Student: How does a nanobody grip a helical surface where oily and aromatic side chains lie beside polar and acidic ones? Burying the first kind is favorable, but stripping water from the second has a cost. The target is a phage tail assembly protein from Eubacteriales.

Target sequence: MQKIKINGKEYNISFNFGVIKRVTKECNCTTPEMIAKLSEGDLDIISSVLYHGIKPNHPDFEQKEVDALSLVELFASFNTIGQLMNNSMPKADTSKKTPKKKK

Starting nanobody: DVQLVESGGGLVQAGGSLRLSCAASGFTVRYSILYWGRQAPGKGREWVSGILEKEGNTAYASSVKGRFTISRDNAKNTLYLQMNNLKPEDTALYYCARSGSRNGRYGDYWGQGTQVTVSS

In silico complex, binder last:
Amino acid sequence: MQKIKINGKEYNISFNFGVIKRVTKECNCTTPEMIAKLSEGDLDIISSVLYHGIKPNHPDFEQKEVDALSLVELFASFNTIGQLMNNSMPKADTSKKTPKKKK
Amino acid sequence: DVQLVESGGGLVQAGGSLRLSCAASGFTVRYSILYWGRQAPGKGREWVSGILEKEGNTAYASSVKGRFTISRDNAKNTLYLQMNNLKPEDTALYYCARSGSRNGRYGDYWGQGTQVTVSS
């Protein structure tokens, strides 16, 4: 579980089996298709992940909060979404950092 | 392997234009979440412009909107930043970055950058 800021408010977001099940049902797609669409920045899948990932932790959270995000704010959310995906898909590779070339 | 190489920086007078290029290898720019960032001396990194999903949705920081245009050339696997009406405050090291998966781990990575210096 991680924190994400939506419209100036902080929410708890999860990416567990229940979230995957709801997102794949909503997009009428397979889990590999959902993952591929997330990696490509597909707006419908990103919106579905944000909503279904937040809603169980915040029962009064509504889709209109997600719909109000600008693309700038959406770009800010990608790091959190990436970390959620990493935590859901354990990695055997001991090299855990992305190859960032700068400091 | 995934690599991003920026070019096209230089010294330009205020009001001038530059076009930055980011040559990508090891992944396809068409299906990637890509952005330009910059870092001025003594300042933190600033997100400048991004492009995402295969339809090419774009976004800009308010400080550059209307002056900068992000684009990509899928045939050349290259990301561009057209910078018009440049100002001294645009002086920075500019780098392109990708958000995505590498070896099953998601994260950001970016190249070494290209220097842009805008004189008054």

Tutor: Every structure and outcome here is computed rather than measured. Each variant is compared with the incumbent, the best design so far. At first that is the starting nanobody, which cannot be placed reliably on the target.

Student: Is the S101P variant, in the binder's CDR3, worth pursuing for binding?

Tutor: Yes, it is predicted to bind better, and it becomes the incumbent. A credible pose emerges, with P101 resting against target S39. Proline restricts the backbone, so it may hold the loop in a useful shape, though there are no trustworthy serine contacts for comparison.

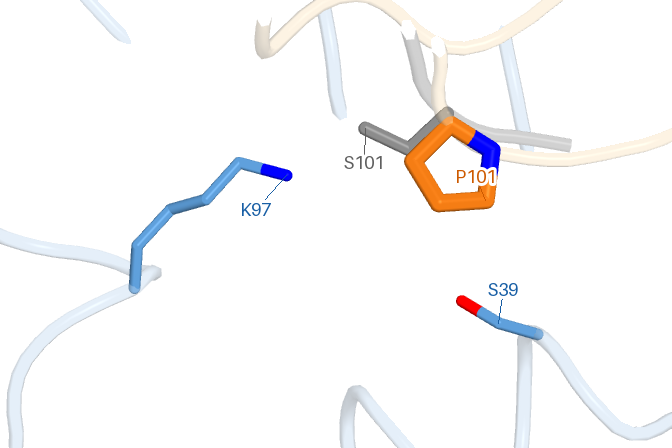
S101P with target S39 and K97, showing the old side chain in gray, the new one in orange and target residues in blue. In every panel, a dashed line is a polar contact in that particular model; the text counts only contacts that most of the models share.

Student: Would Y31P, in CDR1, be considered an affinity-maturing change?

Tutor: No, it erodes predicted affinity, so Y31 stays. The tyrosine lies against target E40, and with proline the placement of the binder becomes uncertain. Proline lacks a backbone NH and allows few conformations, which may not suit this stretch of CDR1.

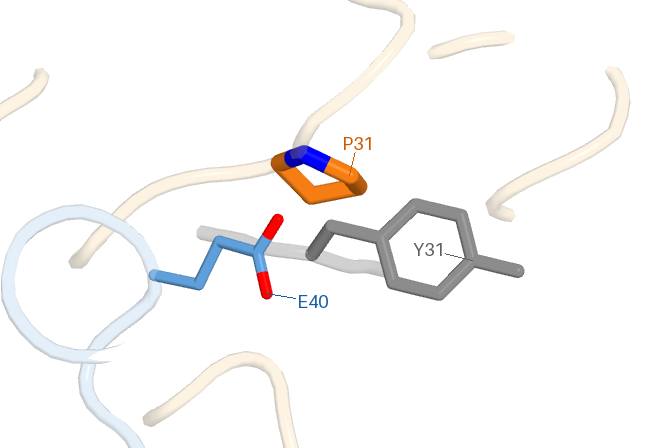
Y31P beside target E40.

Student: How does the CDR1 substitution I33Y alter the interaction with the target?

Tutor: The modelled interaction is greatly diminished, and I33 is kept. Isoleucine touches target S39, E40, G41, F75 and F78, where the polar stretch meets the aromatic patch. Tyrosine leaves no dependable pose, probably because its long ring cannot fit such an enclosed spot.

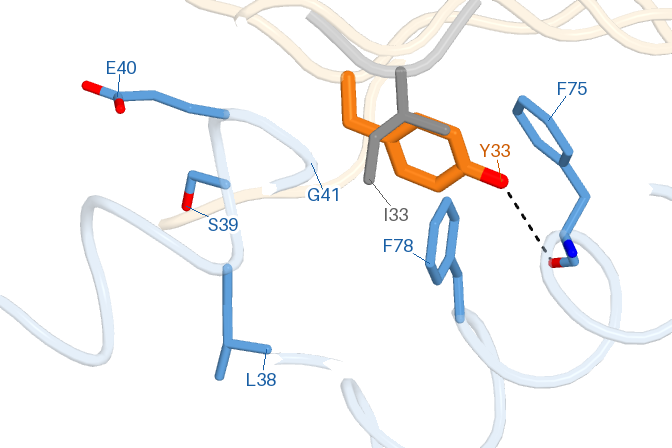
I33Y among target L38, S39, E40, G41, F75 and F78.

Student: I only have budget for variants that improve binding. Does R105S, in CDR3, qualify?

Tutor: It doesn't; predicted binding falls sharply, and the incumbent stands. R105 leans on target N86, whereas the serine variant has no convincing docking arrangement. Serine may simply be too short to supply that contact.

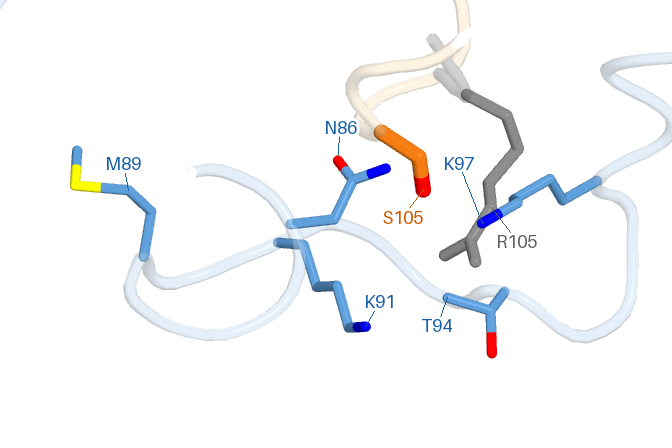
R105S with target N86, M89, K91, T94 and K97.

Student: Tighter or looser binding after R105H?

Tutor: Neither, really, in the prediction, so arginine remains. Histidine meets target N86 just as arginine does. Since histidine is mostly neutral and serine fares so badly, the position seems at this stage to need some bulk more than a positive charge.

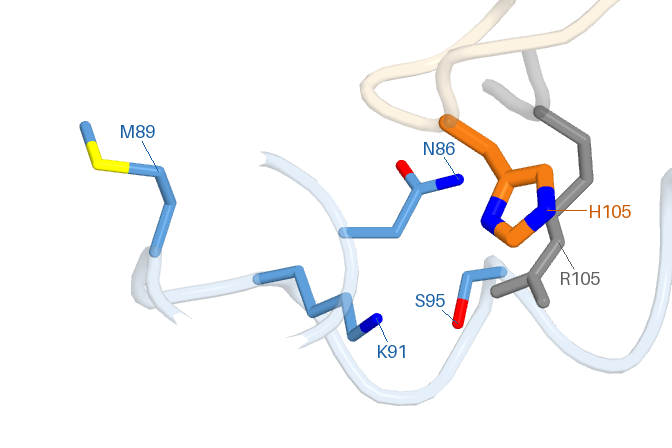
R105H with target N86, M89, K91 and S95.

Student: Is E53G, in CDR2, a variant worth pursuing?

Tutor: Yes, it is expected to bind better, and it is carried forward. E53 presses against target E40 and G41, with its negative charge close to that of target D42. Glycine removes the charge, and its backbone forms a hydrogen bond with the backbone of target E40. Relief of repulsion and a closer main-chain approach could both contribute.

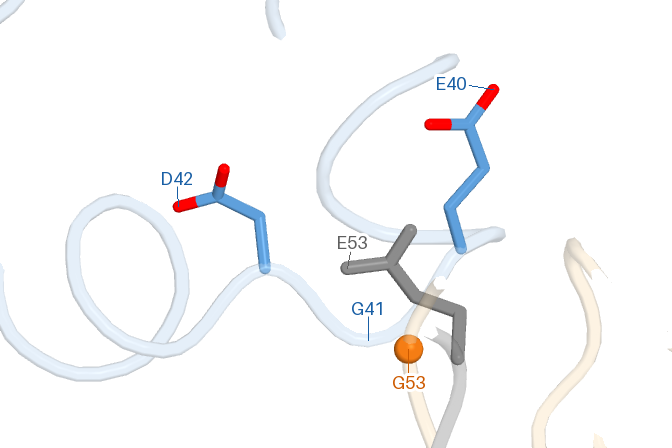
E53G beside target E40, G41 and D42.

Student: Would G53R, at the same position, count as affinity maturation?

Tutor: No, computed affinity drops steeply, and glycine stays. The incumbent has that backbone bond to target E40, while the arginine variant cannot be positioned with confidence. A positive charge looks attractive beside acidic residues, but glycine outperforms long side chains of either charge. That suggests space or backbone freedom matters most here.

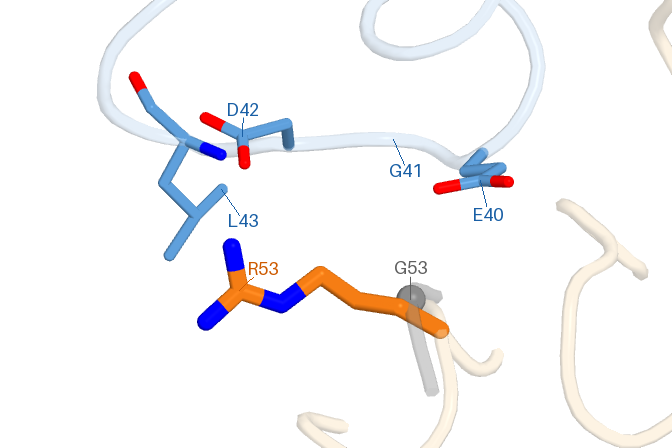
G53R with target E40, G41, D42 and L43.

Student: What does Y106W, in CDR3, do to the interaction?

Tutor: The predicted interaction is enhanced, making this the new incumbent. Y106 forms a hydrogen bond to target S39 and covers G82 and M85. Tryptophan gives up that bond but lies against target L38 and S39 as well as G82 and M85, and it keeps the backbone hydrogen bond to N86. The broader ring plausibly buries more nonpolar surface. The pose also shifts, so the benefit may not be entirely local.

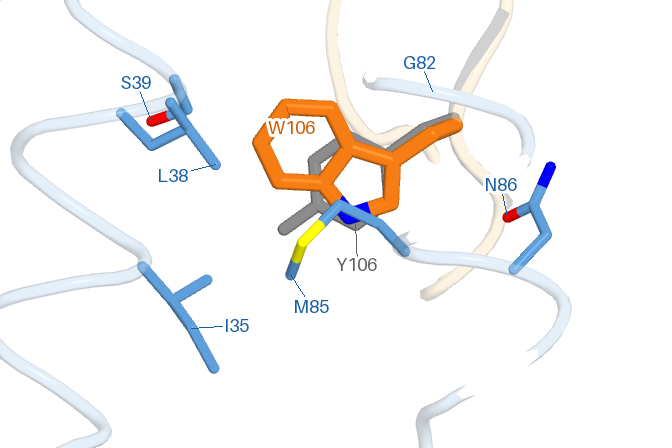
Y106W among target I35, L38, S39, G82, M85 and N86.

Student: Does S99F, also in CDR3, qualify for my budget?

Tutor: It qualifies; modelled binding goes up, and F99 joins the incumbent. Serine only grazes target S39 and F78, whereas phenylalanine settles against F78 and G82. A glycine in a helix leaves a shallow hollow, which the ring may fill. Elsewhere, binder Y35 gains contact with target F75, and binder R105 loses its contact with N86, so that contact appears dispensable in this design.

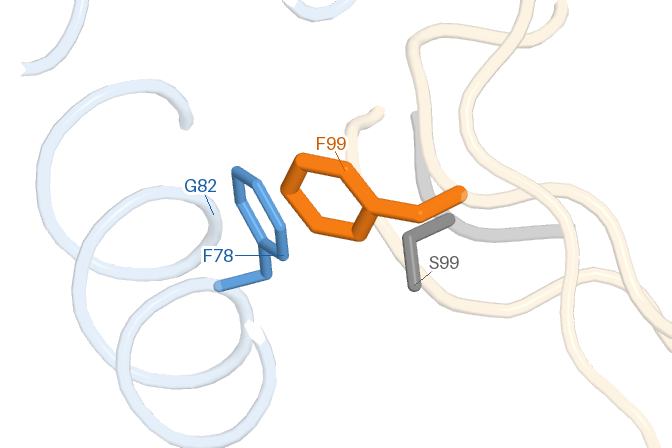
S99F with target F78 and G82.

Student: Tighter or looser with N57T, in CDR2?

Tutor: Neither; predicted binding is about the same, and N57 is retained. Both side chains rest on target L71, and they are similar in size and polarity. Binder L52 picks up a contact with target L74, without evident benefit.

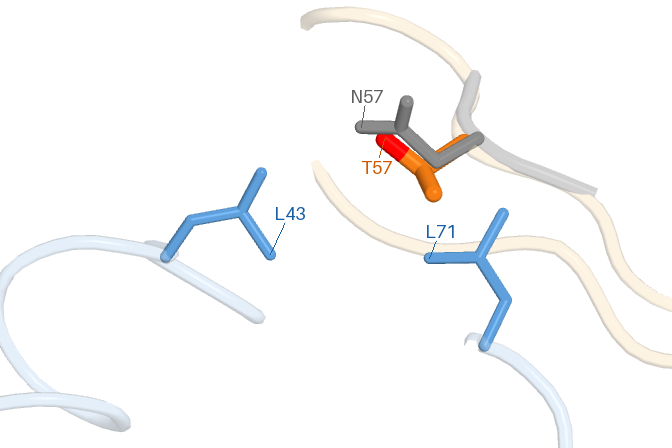
N57T with target L43 and L71.

Student: Is the I33L variant, in CDR1, worth taking further?

Tutor: No, it is predicted to bind far worse, so isoleucine stays. Both isomers touch target G41 and F78, and binder R105 even regains target N86, so the contacts don't explain the loss. With tyrosine also faring poorly, one inference is that this position depends on the particular shape of isoleucine, which branches next to the backbone.

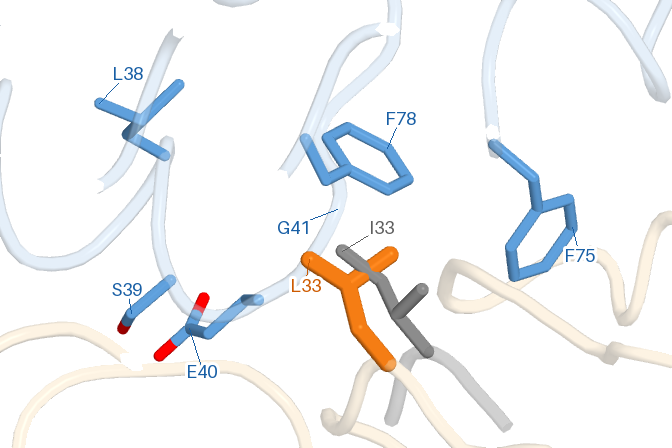
I33L among target L38, S39, E40, G41, F75 and F78.

Student: Would F99W, in CDR3, mature the affinity?

Tutor: No, computed affinity stays flat, and the incumbent keeps F99. Tryptophan preserves the contacts with target F78 and G82, reaches I81 and makes a hydrogen bond to the backbone of F78. Binder W106 also gains target I35. Perhaps phenylalanine already provides most of what a ring can offer here; extra contacts need not add up to a better design.

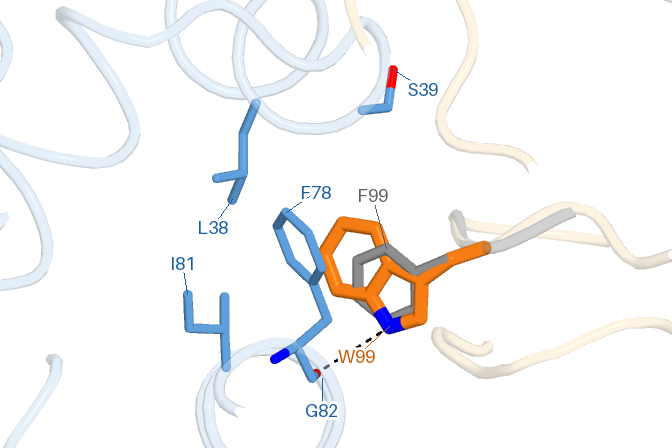
F99W with target L38, S39, F78, I81 and G82.

Student: State how G50A, in CDR2, alters the interaction.

Tutor: The modelled interaction is much diminished, so G50 remains. Glycine only brushes target F75, while alanine sits against it. The variant also recovers the backbone bond between binder G53 and target E40, which the incumbent by now lacks. These apparent gains don't account for the result. Possibly the methyl group takes up room that F75 needs to seat well against the binder.

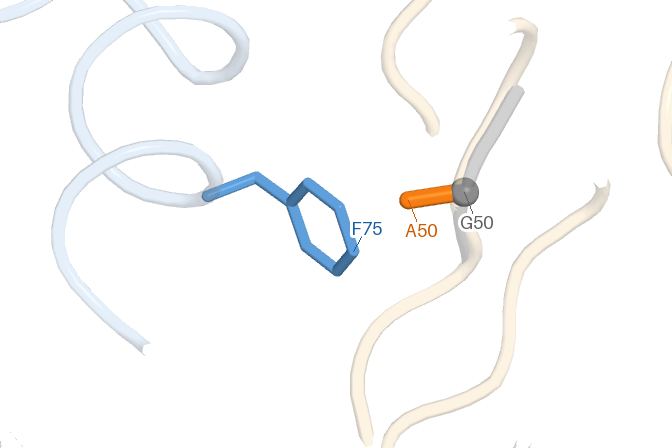
G50A beside target F75.

Student: If I pay only for improved binding, does Y31D in CDR1 qualify?

Tutor: It doesn't; expected binding is flat, and tyrosine is kept. Aspartate still touches target E40, although it brings like charges together, and binder L52 loses contact with target G41. Tolerance of so different a side chain suggests that the trouble with Y31P lies in proline's backbone more than in the missing ring.

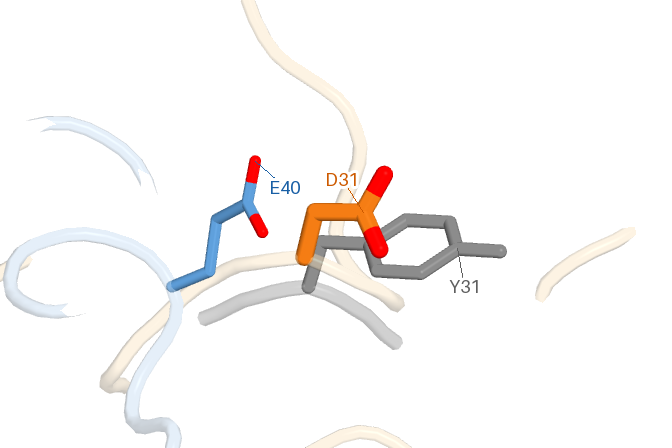
Y31D beside target E40.

Student: Is binding tighter or looser after T58V, in CDR2?

Tutor: Neither, as predicted binding hardly moves, and T58 stays. Threonine and valine have nearly the same shape, and each only skims target L71. Exchanging a hydroxyl for a methyl probably matters little so near the edge of the interface.

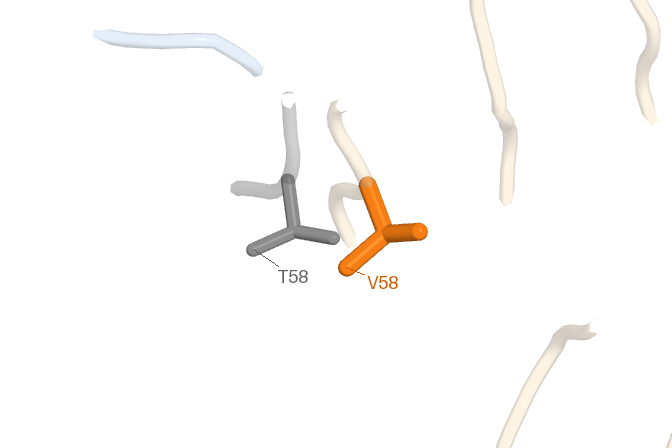
T58V, with no target residue near enough to be drawn.

Student: Is Y35V, in CDR1, worth pursuing?

Tutor: Not for binding, which is computed to be essentially unchanged, so Y35 remains. Valine keeps the contact that tyrosine makes with target F75. A smaller nonpolar side chain apparently serves as well as the ring.

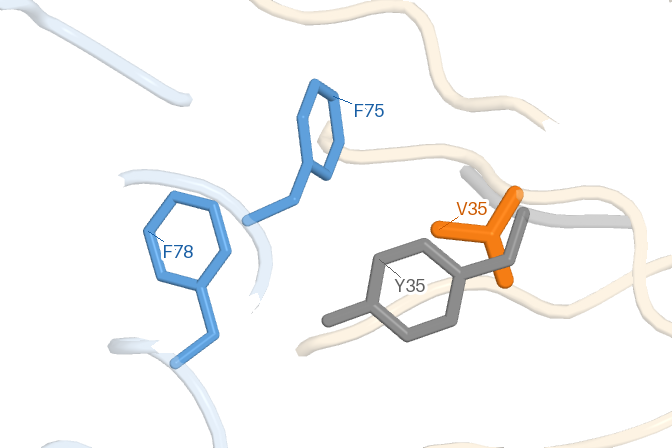
Y35V with target F75 and F78.

Student: Which design comes out best overall?

Tutor: The incumbent carrying S101P, E53G, Y106W and S99F. It is predicted to bind far better than the start, and its interface is modelled with confidence.

Final sequence: DVQLVESGGGLVQAGGSLRLSCAASGFTVRYSILYWGRQAPGKGREWVSGILGKEGNTAYASSVKGRFTISRDNAKNTLYLQMNNLKPEDTALYYCARFGPRNGRWGDYWGQGTQVTVSS

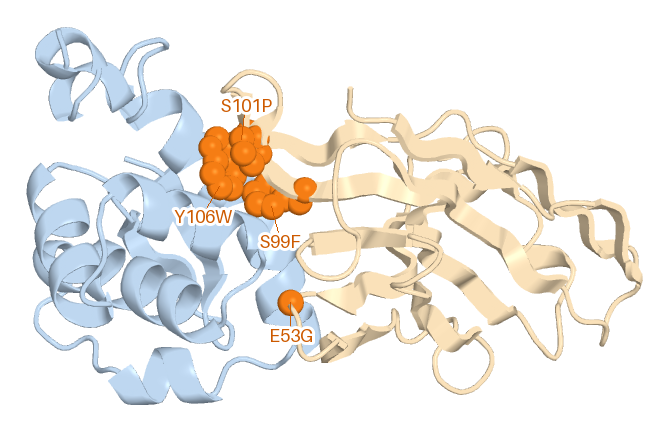
The whole final complex, with the target in pale blue, the binder in pale orange and the side chains that differ from the start as orange spheres.

Student: What does this target want from a binder?

Tutor: The predictions favor closely fitted, largely nonpolar cover for its helices. In CDR3, that means an aromatic ring at 99, either phenylalanine or tryptophan, over target F78 and G82, and proline at 101 against S39. It also means tryptophan at 106, spanning target L38, S39, G82 and M85, with a backbone hydrogen bond to N86. In CDR1, they favor isoleucine at 33 against target G41 and F78.

Binder Y35, W47, L52 and A59 gather around target F75, with L52 also reaching G41, L43 and F78, and A59 reaching L71 and V72. No variant changes W47, L52 or A59, so their roles rest on the modelled contacts alone. Glycine is preferred at binder positions 50 and 53. There is more latitude at 31, 35, 57 and 58, where aspartate, valine, threonine and valine, respectively, make little difference.

The predictions argue against proline at 31, tyrosine or even leucine at 33, alanine at 50, and long charged side chains at 53. They also disfavor serine at 105, at least while that position touches target N86, although histidine is tolerated. Overall, they favor adding aromatic bulk at 99 and 106 while leaving room at 50 and 53.